Nanobody mutations at the interface with chorismate mutase

The target is a chorismate mutase from Pseudomonadota, an enzyme that converts chorismate to prephenate in aromatic amino acid biosynthesis. The site is mostly helical, with a few loop residues, and the binder is a 122-residue nanobody.

Target sequence: MPKAVKCNSLQDVRDNIDRLDAVIVPLLAERIQYVLQAAQFKETRGDVRIPPRIEFIVDRVRSFAQEEGMDPDMAESIYRHIMEESIAREEVRWDVINED

Starting nanobody: QVQLVETGGGLVQPGGSLRLSCTASGFTSIDLAPYWVRQAPGKGLEWLSGIIVEKNHISYARSVKGRFTISRDNAKNTLYLQMNSLQPDDTAVYFCVKTTQNPTTLMEKLYWGQGTQVTVSS

Structure prediction before any mutation:
């Protein structure tokens, strides 16, 4: 399990953050592609938002945060934003699939 | 044809209890993610509680956690919301929502009930 190393300069800190962002963005890109695929299985635009699924994900990421020593409230806040962006784009995808 | 019927609403005094039921009629194959929402006068929809059946996972909105309990009876095809310690700001129309899968098309669909009025007042 990788952990942060001690940095000896601000440049060292920034180099490590830049490295991590290069990993995080591709993972988010993959995640959204699966979200977009879900649109084809939904009969109406309103079916895109499923509150029990949202709350399940929140509970899961809070548990992950506790395991890693991260603030669970921070993890929840970030993931609620990820999910709102995902829902909005899935709604657009649903509209494209179901246009005349 | 699938219909959802909520029952158990009514007038209750502050501190009282009600049990809402939501019974599906018609043939449905799988109830994937049933949940309750409410709409207070002049407000939007507020999600209250739901179940993800395949994960056996129950969740609650903070505003109702500890006071409301969701449950289901698969044999009766019924979703329940036990509401305790009711206060005037719980006054709303309560809706059940069920997510089902169409066995022919494999599409998932939400069904909404017509709602049941809960009024908490002296």
């Amino acid at each position: 399990m990788p952990k942060a190393v001690k940095c000896n300069s601000l440049q060292d800190v920034r180099d490590n953050i830049d490295r991590l962002d290069a990993v995080i963005v591709p993972l988010l890109a993959e995640r959204i592609q699966y979200v977009l695929q879900a649109a084809q299985f939904k009969e109406t635009r309103g079916d895109v938002r499923i509150p029990p699924r949202i709350e399940f994900i929140v509970d899961r990421v809070r548990s992950f945060a506790q395991e890693e020593g991260m603030d669970p409230d921070m993890a929840e806040s970030i993931y609620r934003h990820i999910m709102e962006e995902s829902i909005a784009r899935e709604e657009v995808r649903w509209d494209v699939i179901n246009e005349d | 044809q699938v219909q959802l019927v909520e029952t158990g609403g009514g007038l209750v005094q502050p501190g009282g209890s009600l049990r809402l039921s939501c019974t599906a009629s018609g043939f449905t194959s799988i109830d994937l993610a049933p949940y309750w929402v409410r709409q207070a006068p002049g407000k939007g929809l507020e999600w209250l509680s739901g179940i993800i059946v395949e994960k056996n996972h129950i969740s609650y909105a903070r505003s109702v956690k500890g006071r409301f309990t969701i449950s289901r009876d698969n044999a009766k095809n019924t979703l329940y919301l036990q509401m305790n310690s009711l206060q005037p700001d719980d006054t709303a129309v309560y809706f059940c929502v069920k997510t089902t899968q169409n066995p022919t098309t494999l599409m998932e669909k939400l069904y909404w009930g017509q709602g049941t009025q809960v009024t908490v007042s002296s």

Numbering runs sequentially along each chain, not by an antibody scheme. At the start, the nanobody's CDR1, CDR2 and framework Trp47 cover part of the target between Pro51 and Asp59, while CDR3 meets target Phe41, Lys42, Glu43 and Asp47. The structures and binding effects described here may be plausible, but all are computed rather than measured.

1. Glu108Arg has lower predicted affinity than the starting design. In CDR3, Glu108 makes backbone-to-backbone hydrogen bonds with target Phe41 and Glu43. Arginine could in principle make the same bonds, but the variant cannot be placed reliably. A positive charge near target Lys42 is one possible cause.

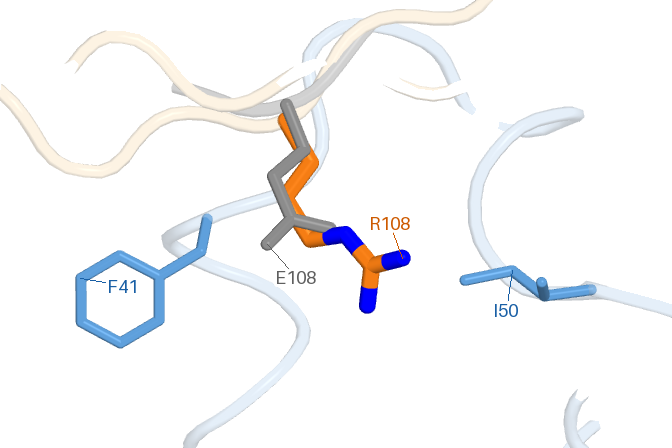
Glu108Arg beside target Phe41 and Ile50, with the old side chain gray, the new one orange and target residues blue. In every panel, a dashed line is a polar contact in that particular model; the discussion ignores those that don't recur across predictions.

2. With His57Ile, the modelled hold on the target loosens sharply. His57 in CDR2 rests against target Phe56 and Asp59 and hydrogen-bonds to the latter. The new binding geometry is uncertain, but an isoleucine side chain cannot make that bond, so the carboxylate probably loses a useful partner.

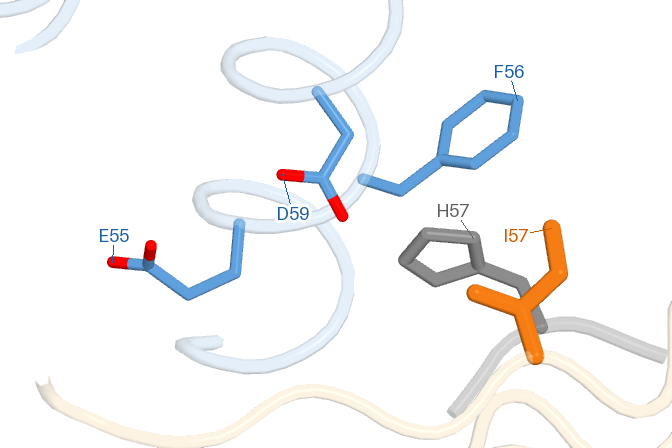
His57Ile with target Glu55, Phe56 and Asp59.

3. Thr99Arg is expected to weaken binding. Thr99 in CDR3 only grazes target Ile50, so there is little direct contact to lose. Arginine may be too large for the space, though there is no dependable structure to confirm that.

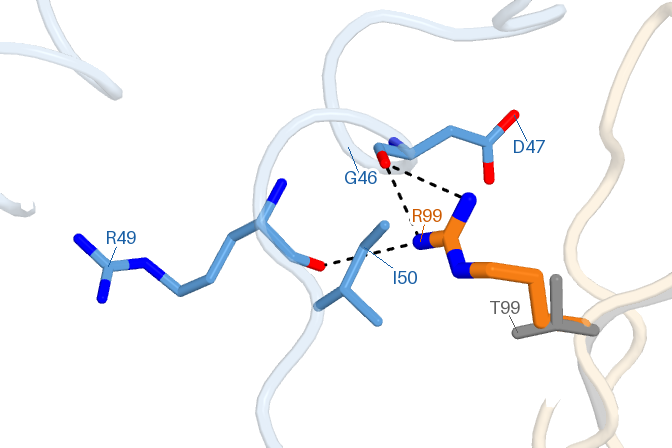
Thr99Arg near target Asp47, Arg49 and Ile50.

4. For Ala33Lys/Tyr35Met, predicted affinity falls below that of the start. Both positions are in CDR1, where Ala33 lies against target Pro52 and Tyr35 covers target Pro51 and Pro52. The variant's placement is unresolved. Crowding the prolines with lysine or removing their aromatic partner could each be responsible.

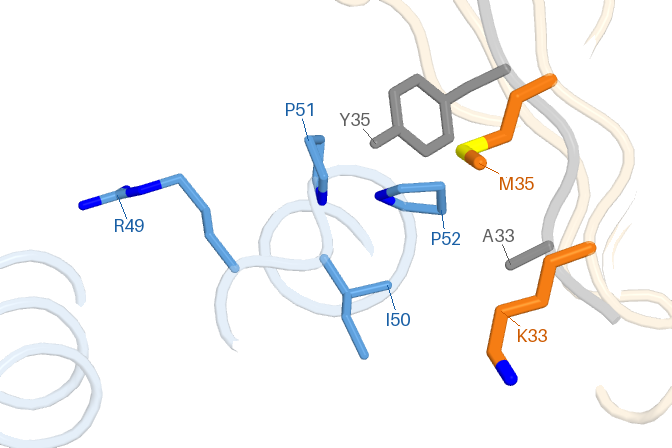
Ala33Lys/Tyr35Met with target Arg49, Ile50, Pro51 and Pro52.

5. With Ser59Tyr/Thr99Val, the computed grip weakens. Ser59 in CDR2 touches target Glu55, while binder Thr99 is at the fringe of the interface. Valine is close to threonine in size, which makes the bulky tyrosine the likelier suspect, but the mutations are not separated and the modelled complex is unreliable.

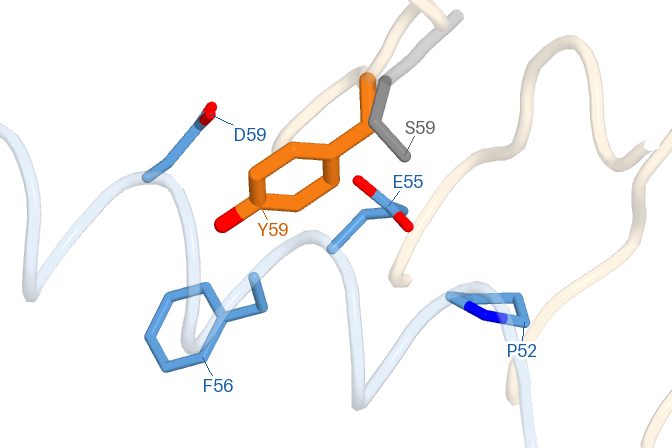
Ser59Tyr with target Pro52, Glu55, Phe56 and Asp59.

6. Ile51Ser/Ile52Leu is expected to weaken binding greatly. In CDR2, Ile52 nestles against target Pro52, Arg53 and Phe56, whereas its neighbor Ile51 hardly reaches the target. No clear binding mode emerges, and this pair alone cannot tell us which mutation does the damage.

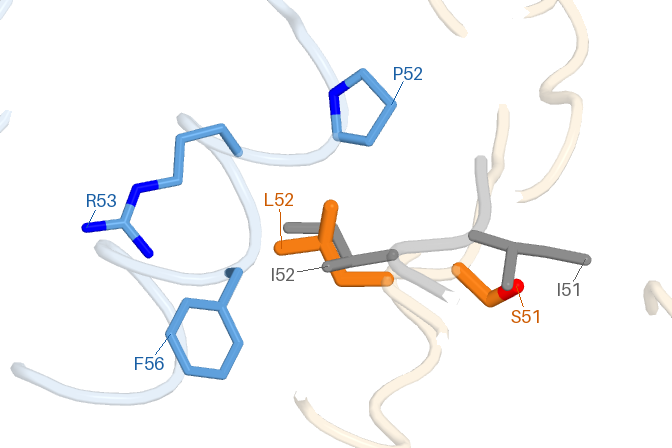
Ile51Ser/Ile52Leu with target Pro52, Arg53 and Phe56.

7. Ile52Leu alone improves predicted affinity and becomes the best design so far. Leucine meets the same target residues, Pro52, Arg53 and Phe56, so its different branching probably just fits them better. This also points to Ile51Ser as the problem in variant 6, perhaps because binder Ile51 supports CDR2 from within.

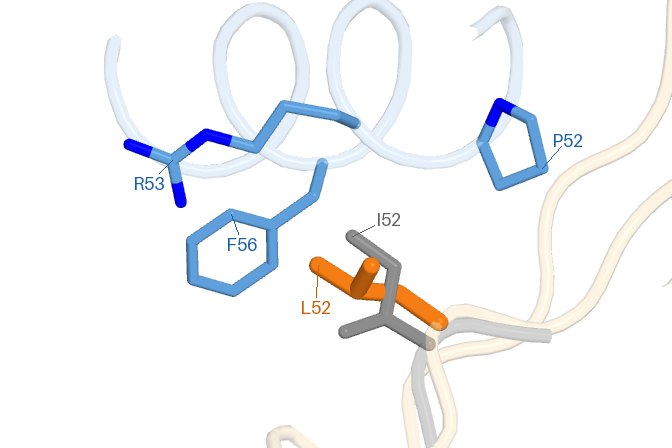
Ile52Leu against target Pro52, Arg53 and Phe56.

8. With Leu52Gln/Lys55Ile, the modelled hold is far looser than in the best design so far. Binder Leu52 and Lys55, both in CDR2, lean on target Phe56, and their replacements cannot be located with confidence. A polar amide may suit this patch poorly, though the loss of lysine could also contribute.

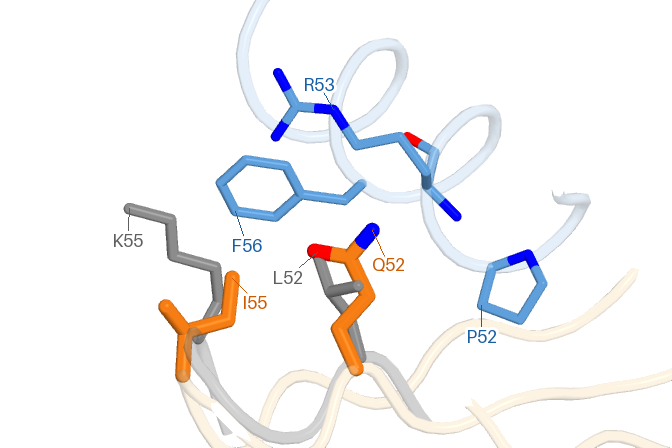
Leu52Gln/Lys55Ile with target Pro52, Arg53 and Phe56.

9. Leu52Phe is expected to leave binding about as it is. The ring takes over leucine's contacts with target Pro52, Arg53 and Phe56. The patch seems to accept a larger hydrophobic side chain without rewarding it, and Leu52 stays.

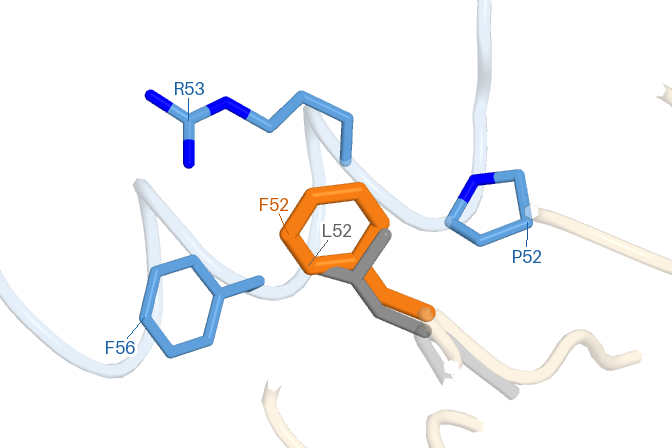
Leu52Phe against target Pro52, Arg53 and Phe56.

10. For Gly50Leu/His57Lys, predicted affinity drops steeply. Gly50 in CDR2 just brushes target Pro52, and there may be no room there for leucine. Lysine at binder position 57 could complement target Asp59 in charge, but lacks histidine's flat ring and bonding geometry. Without a trustworthy structure, both explanations are tentative.

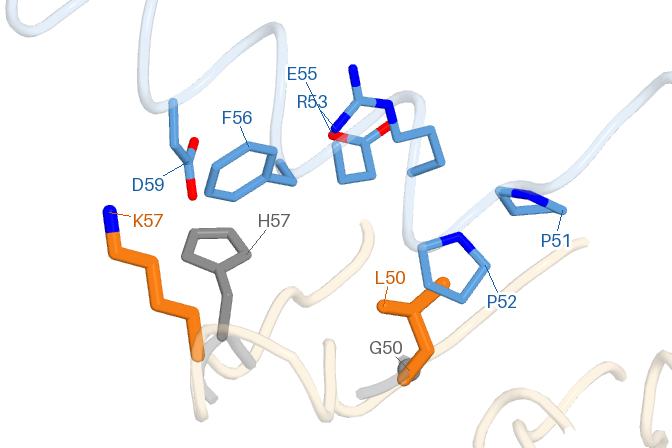
Gly50Leu/His57Lys laid onto the earlier design's pose, with target Pro52, Phe56 and Asp59.

11. With Tyr35Lys/Ser59Arg, the computed hold loosens greatly. The binder gives up the ring covering target Pro51 and Pro52 and the small side chain beside target Glu55. Pairing arginine with that glutamate looks attractive on paper, but the variant finds no convincing orientation. Shape may matter more than charge here.

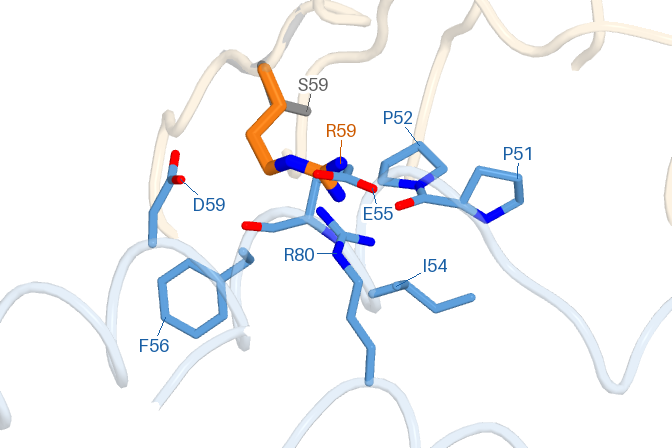
Ser59Arg laid onto the earlier design's pose, with target Pro51, Pro52, Glu55 and Asp59.

12. Tyr35Met/Glu108Tyr is expected to weaken binding. Met35 still touches both target prolines, Tyr108 keeps the backbone bonds to target Phe41 and Glu43, and binder Met107 even gains contact with target Gln40. These contacts do not explain the loss.

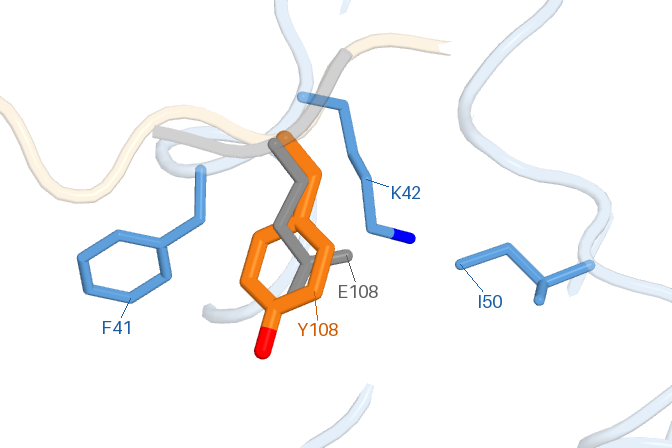
Glu108Tyr with target Phe41, Lys42 and Ile50.

13. Lys109Arg/Leu110Asn raises predicted affinity, and both CDR3 mutations are carried forward with Leu52. Arg109 preserves the packing and salt bridge with target Glu43. Asn110 keeps the backbone hydrogen bond to target Asp47 and trades leucine's packing for a side-chain hydrogen bond. A polar partner plausibly suits that carboxylate better, although arginine may share the credit.

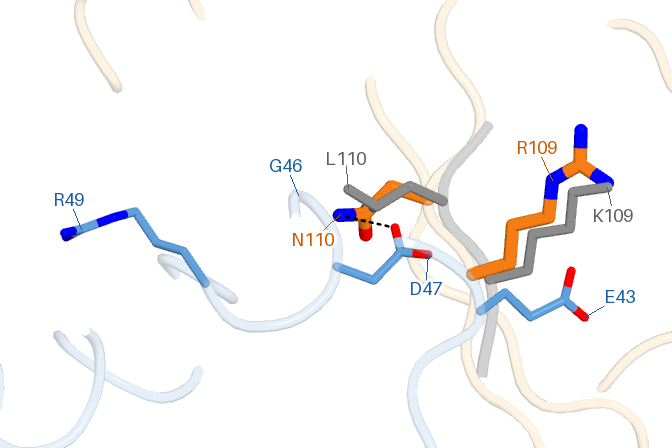
Lys109Arg/Leu110Asn with target Glu43, Gly46, Asp47 and Arg49.

14. With the reversion Leu52Ile, the modelled grip slackens dramatically. Isoleucine still reaches target Pro52 and Arg53 but loses Phe56, and binder Ser59 comes away from target Glu55. Isoleucine does reach Phe56 in the starting design, so the details depend on context, but both comparisons favor leucine.

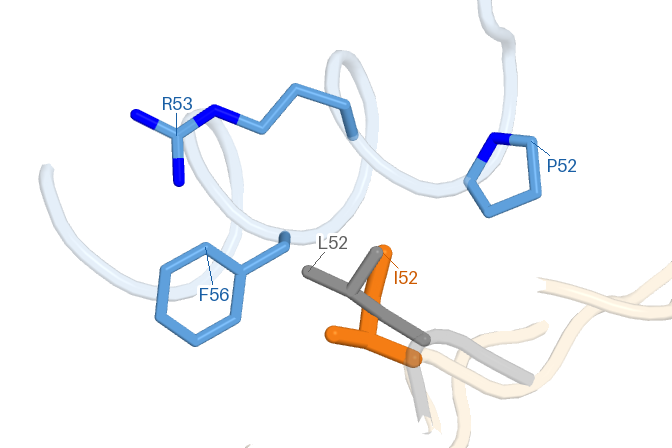
Leu52Ile with target Pro52, Arg53 and Phe56.

15. Pro34Asn is expected to make little difference to binding. Either residue at this CDR1 position makes only glancing contact with target Pro52, which probably explains the tolerance. The binder keeps Pro34.

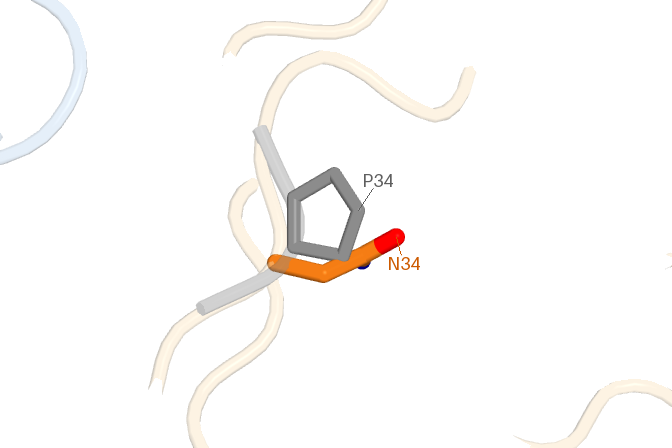
Pro34Asn, with no target residue close enough to be drawn.

16. For Glu108Ile/Asn110Ser, predicted affinity improves, making this the best design so far. Ile108 retains the backbone bonds to target Phe41 and Glu43 and adds packing against target Lys42, presumably along its hydrocarbon stem. Ser110 bonds to target Asp47 through backbone and side chain, as asparagine does. The added packing is a reasonable explanation, but neither mutation is tested alone.

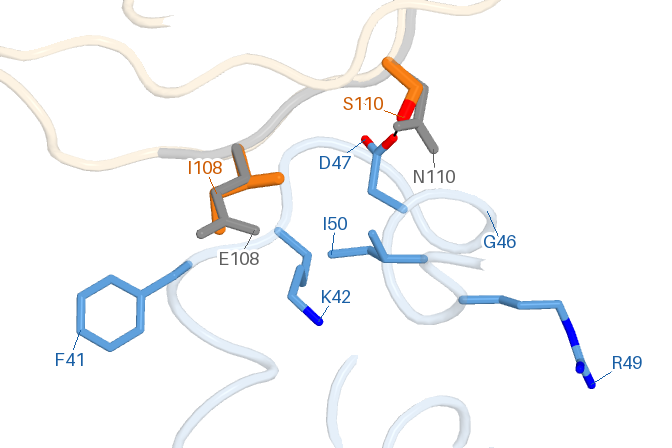
Glu108Ile/Asn110Ser with target Phe41, Lys42, Asp47 and Ile50.

17. With Leu52Val/Met107His, the computed hold loosens. The shorter valine keeps target Pro52 and Phe56 but no longer reaches Arg53. In CDR3, Met107 lies along target Gln40, Phe41, Lys42 and Glu43, whereas histidine touches only Phe41. Packing shrinks in both places, and either loss could matter.

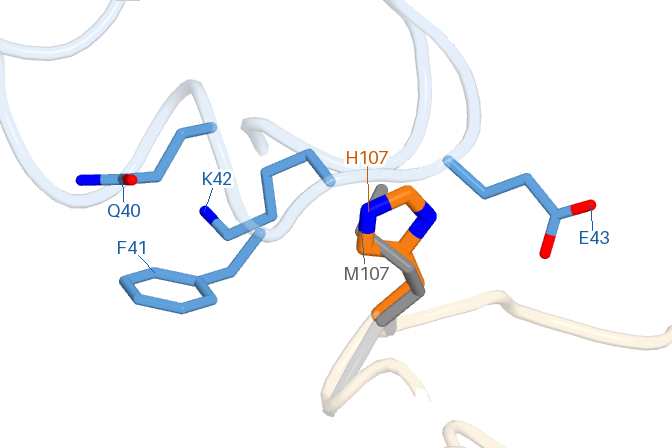
Met107His with target Gln40, Phe41, Lys42 and Glu43.

18. Ile51Asn/Leu52Phe is expected to weaken binding severely. Asn51 has no stable target contact, and Phe52 shifts to target Glu55, Phe56 and Asp59. Binder Ala33 leaves target Pro52, while binder His57 loses its packing on Phe56 and its bond to Asp59. New contacts, binder Glu54 on target Phe56 and a salt bridge from binder Arg62 to target Glu76, do not compensate. Since Leu52Phe alone is neutral in variant 9, the likely cause is loss of Ile51's support for CDR2.

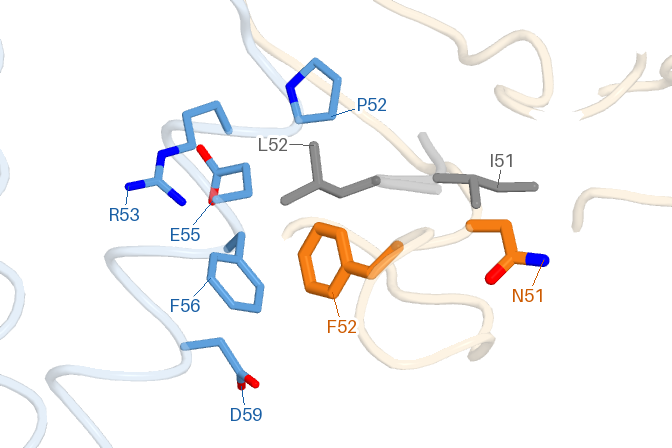
Ile51Asn/Leu52Phe with target Pro52, Arg53, Glu55, Phe56 and Asp59.

The best design overall is variant 16, which carries Ile52Leu/Glu108Ile/Lys109Arg/Leu110Ser relative to the start. It is predicted to bind far better than the starting nanobody, and its interface is modelled with confidence.

Final nanobody: QVQLVETGGGLVQPGGSLRLSCTASGFTSIDLAPYWVRQAPGKGLEWLSGILVEKNHISYARSVKGRFTISRDNAKNTLYLQMNSLQPDDTAVYFCVKTTQNPTTLMIRSYWGQGTQVTVSS

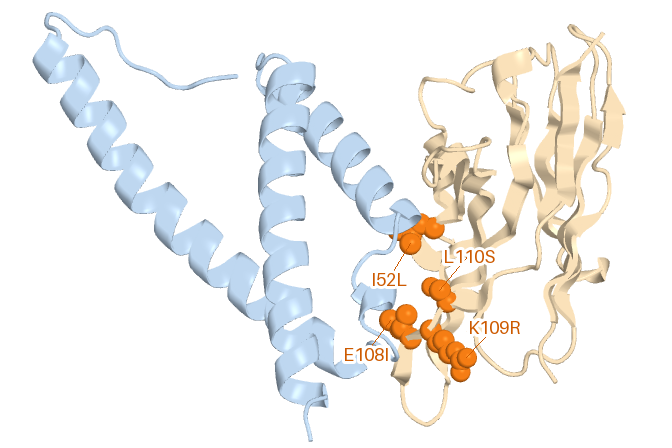
The whole final complex, with the target pale blue, the binder pale orange and the side chains that differ from the start as orange spheres.

So what does this target want? Over target Pro51, Pro52, Arg53 and Phe56, the predictions favor closely fitted hydrophobic packing. Binder position 52 does best with leucine, or about equally with phenylalanine, and less well with beta-branched isoleucine. Around it, they favor keeping small residues at binder positions 33, 50 and 59, the aromatic Tyr35, and His57 as the partner for target Asp59. Binder Ile51 is worth keeping despite its minimal contact. Much of the evidence for these neighbors comes from paired mutations.

Along CDR3, the predictions favor Met107 spread over target Gln40 to Glu43, an aliphatic residue at 108 that preserves the backbone pairing, a positive residue at 109 beside target Glu43, and a small hydrogen-bonding side chain at 110 for target Asp47. They argue against polar replacements at binder position 51 and against adding positive charge just because acidic residues are nearby: every variant placing lysine or arginine at 33, 35, 57, 59, 99 or 108 is predicted to bind worse.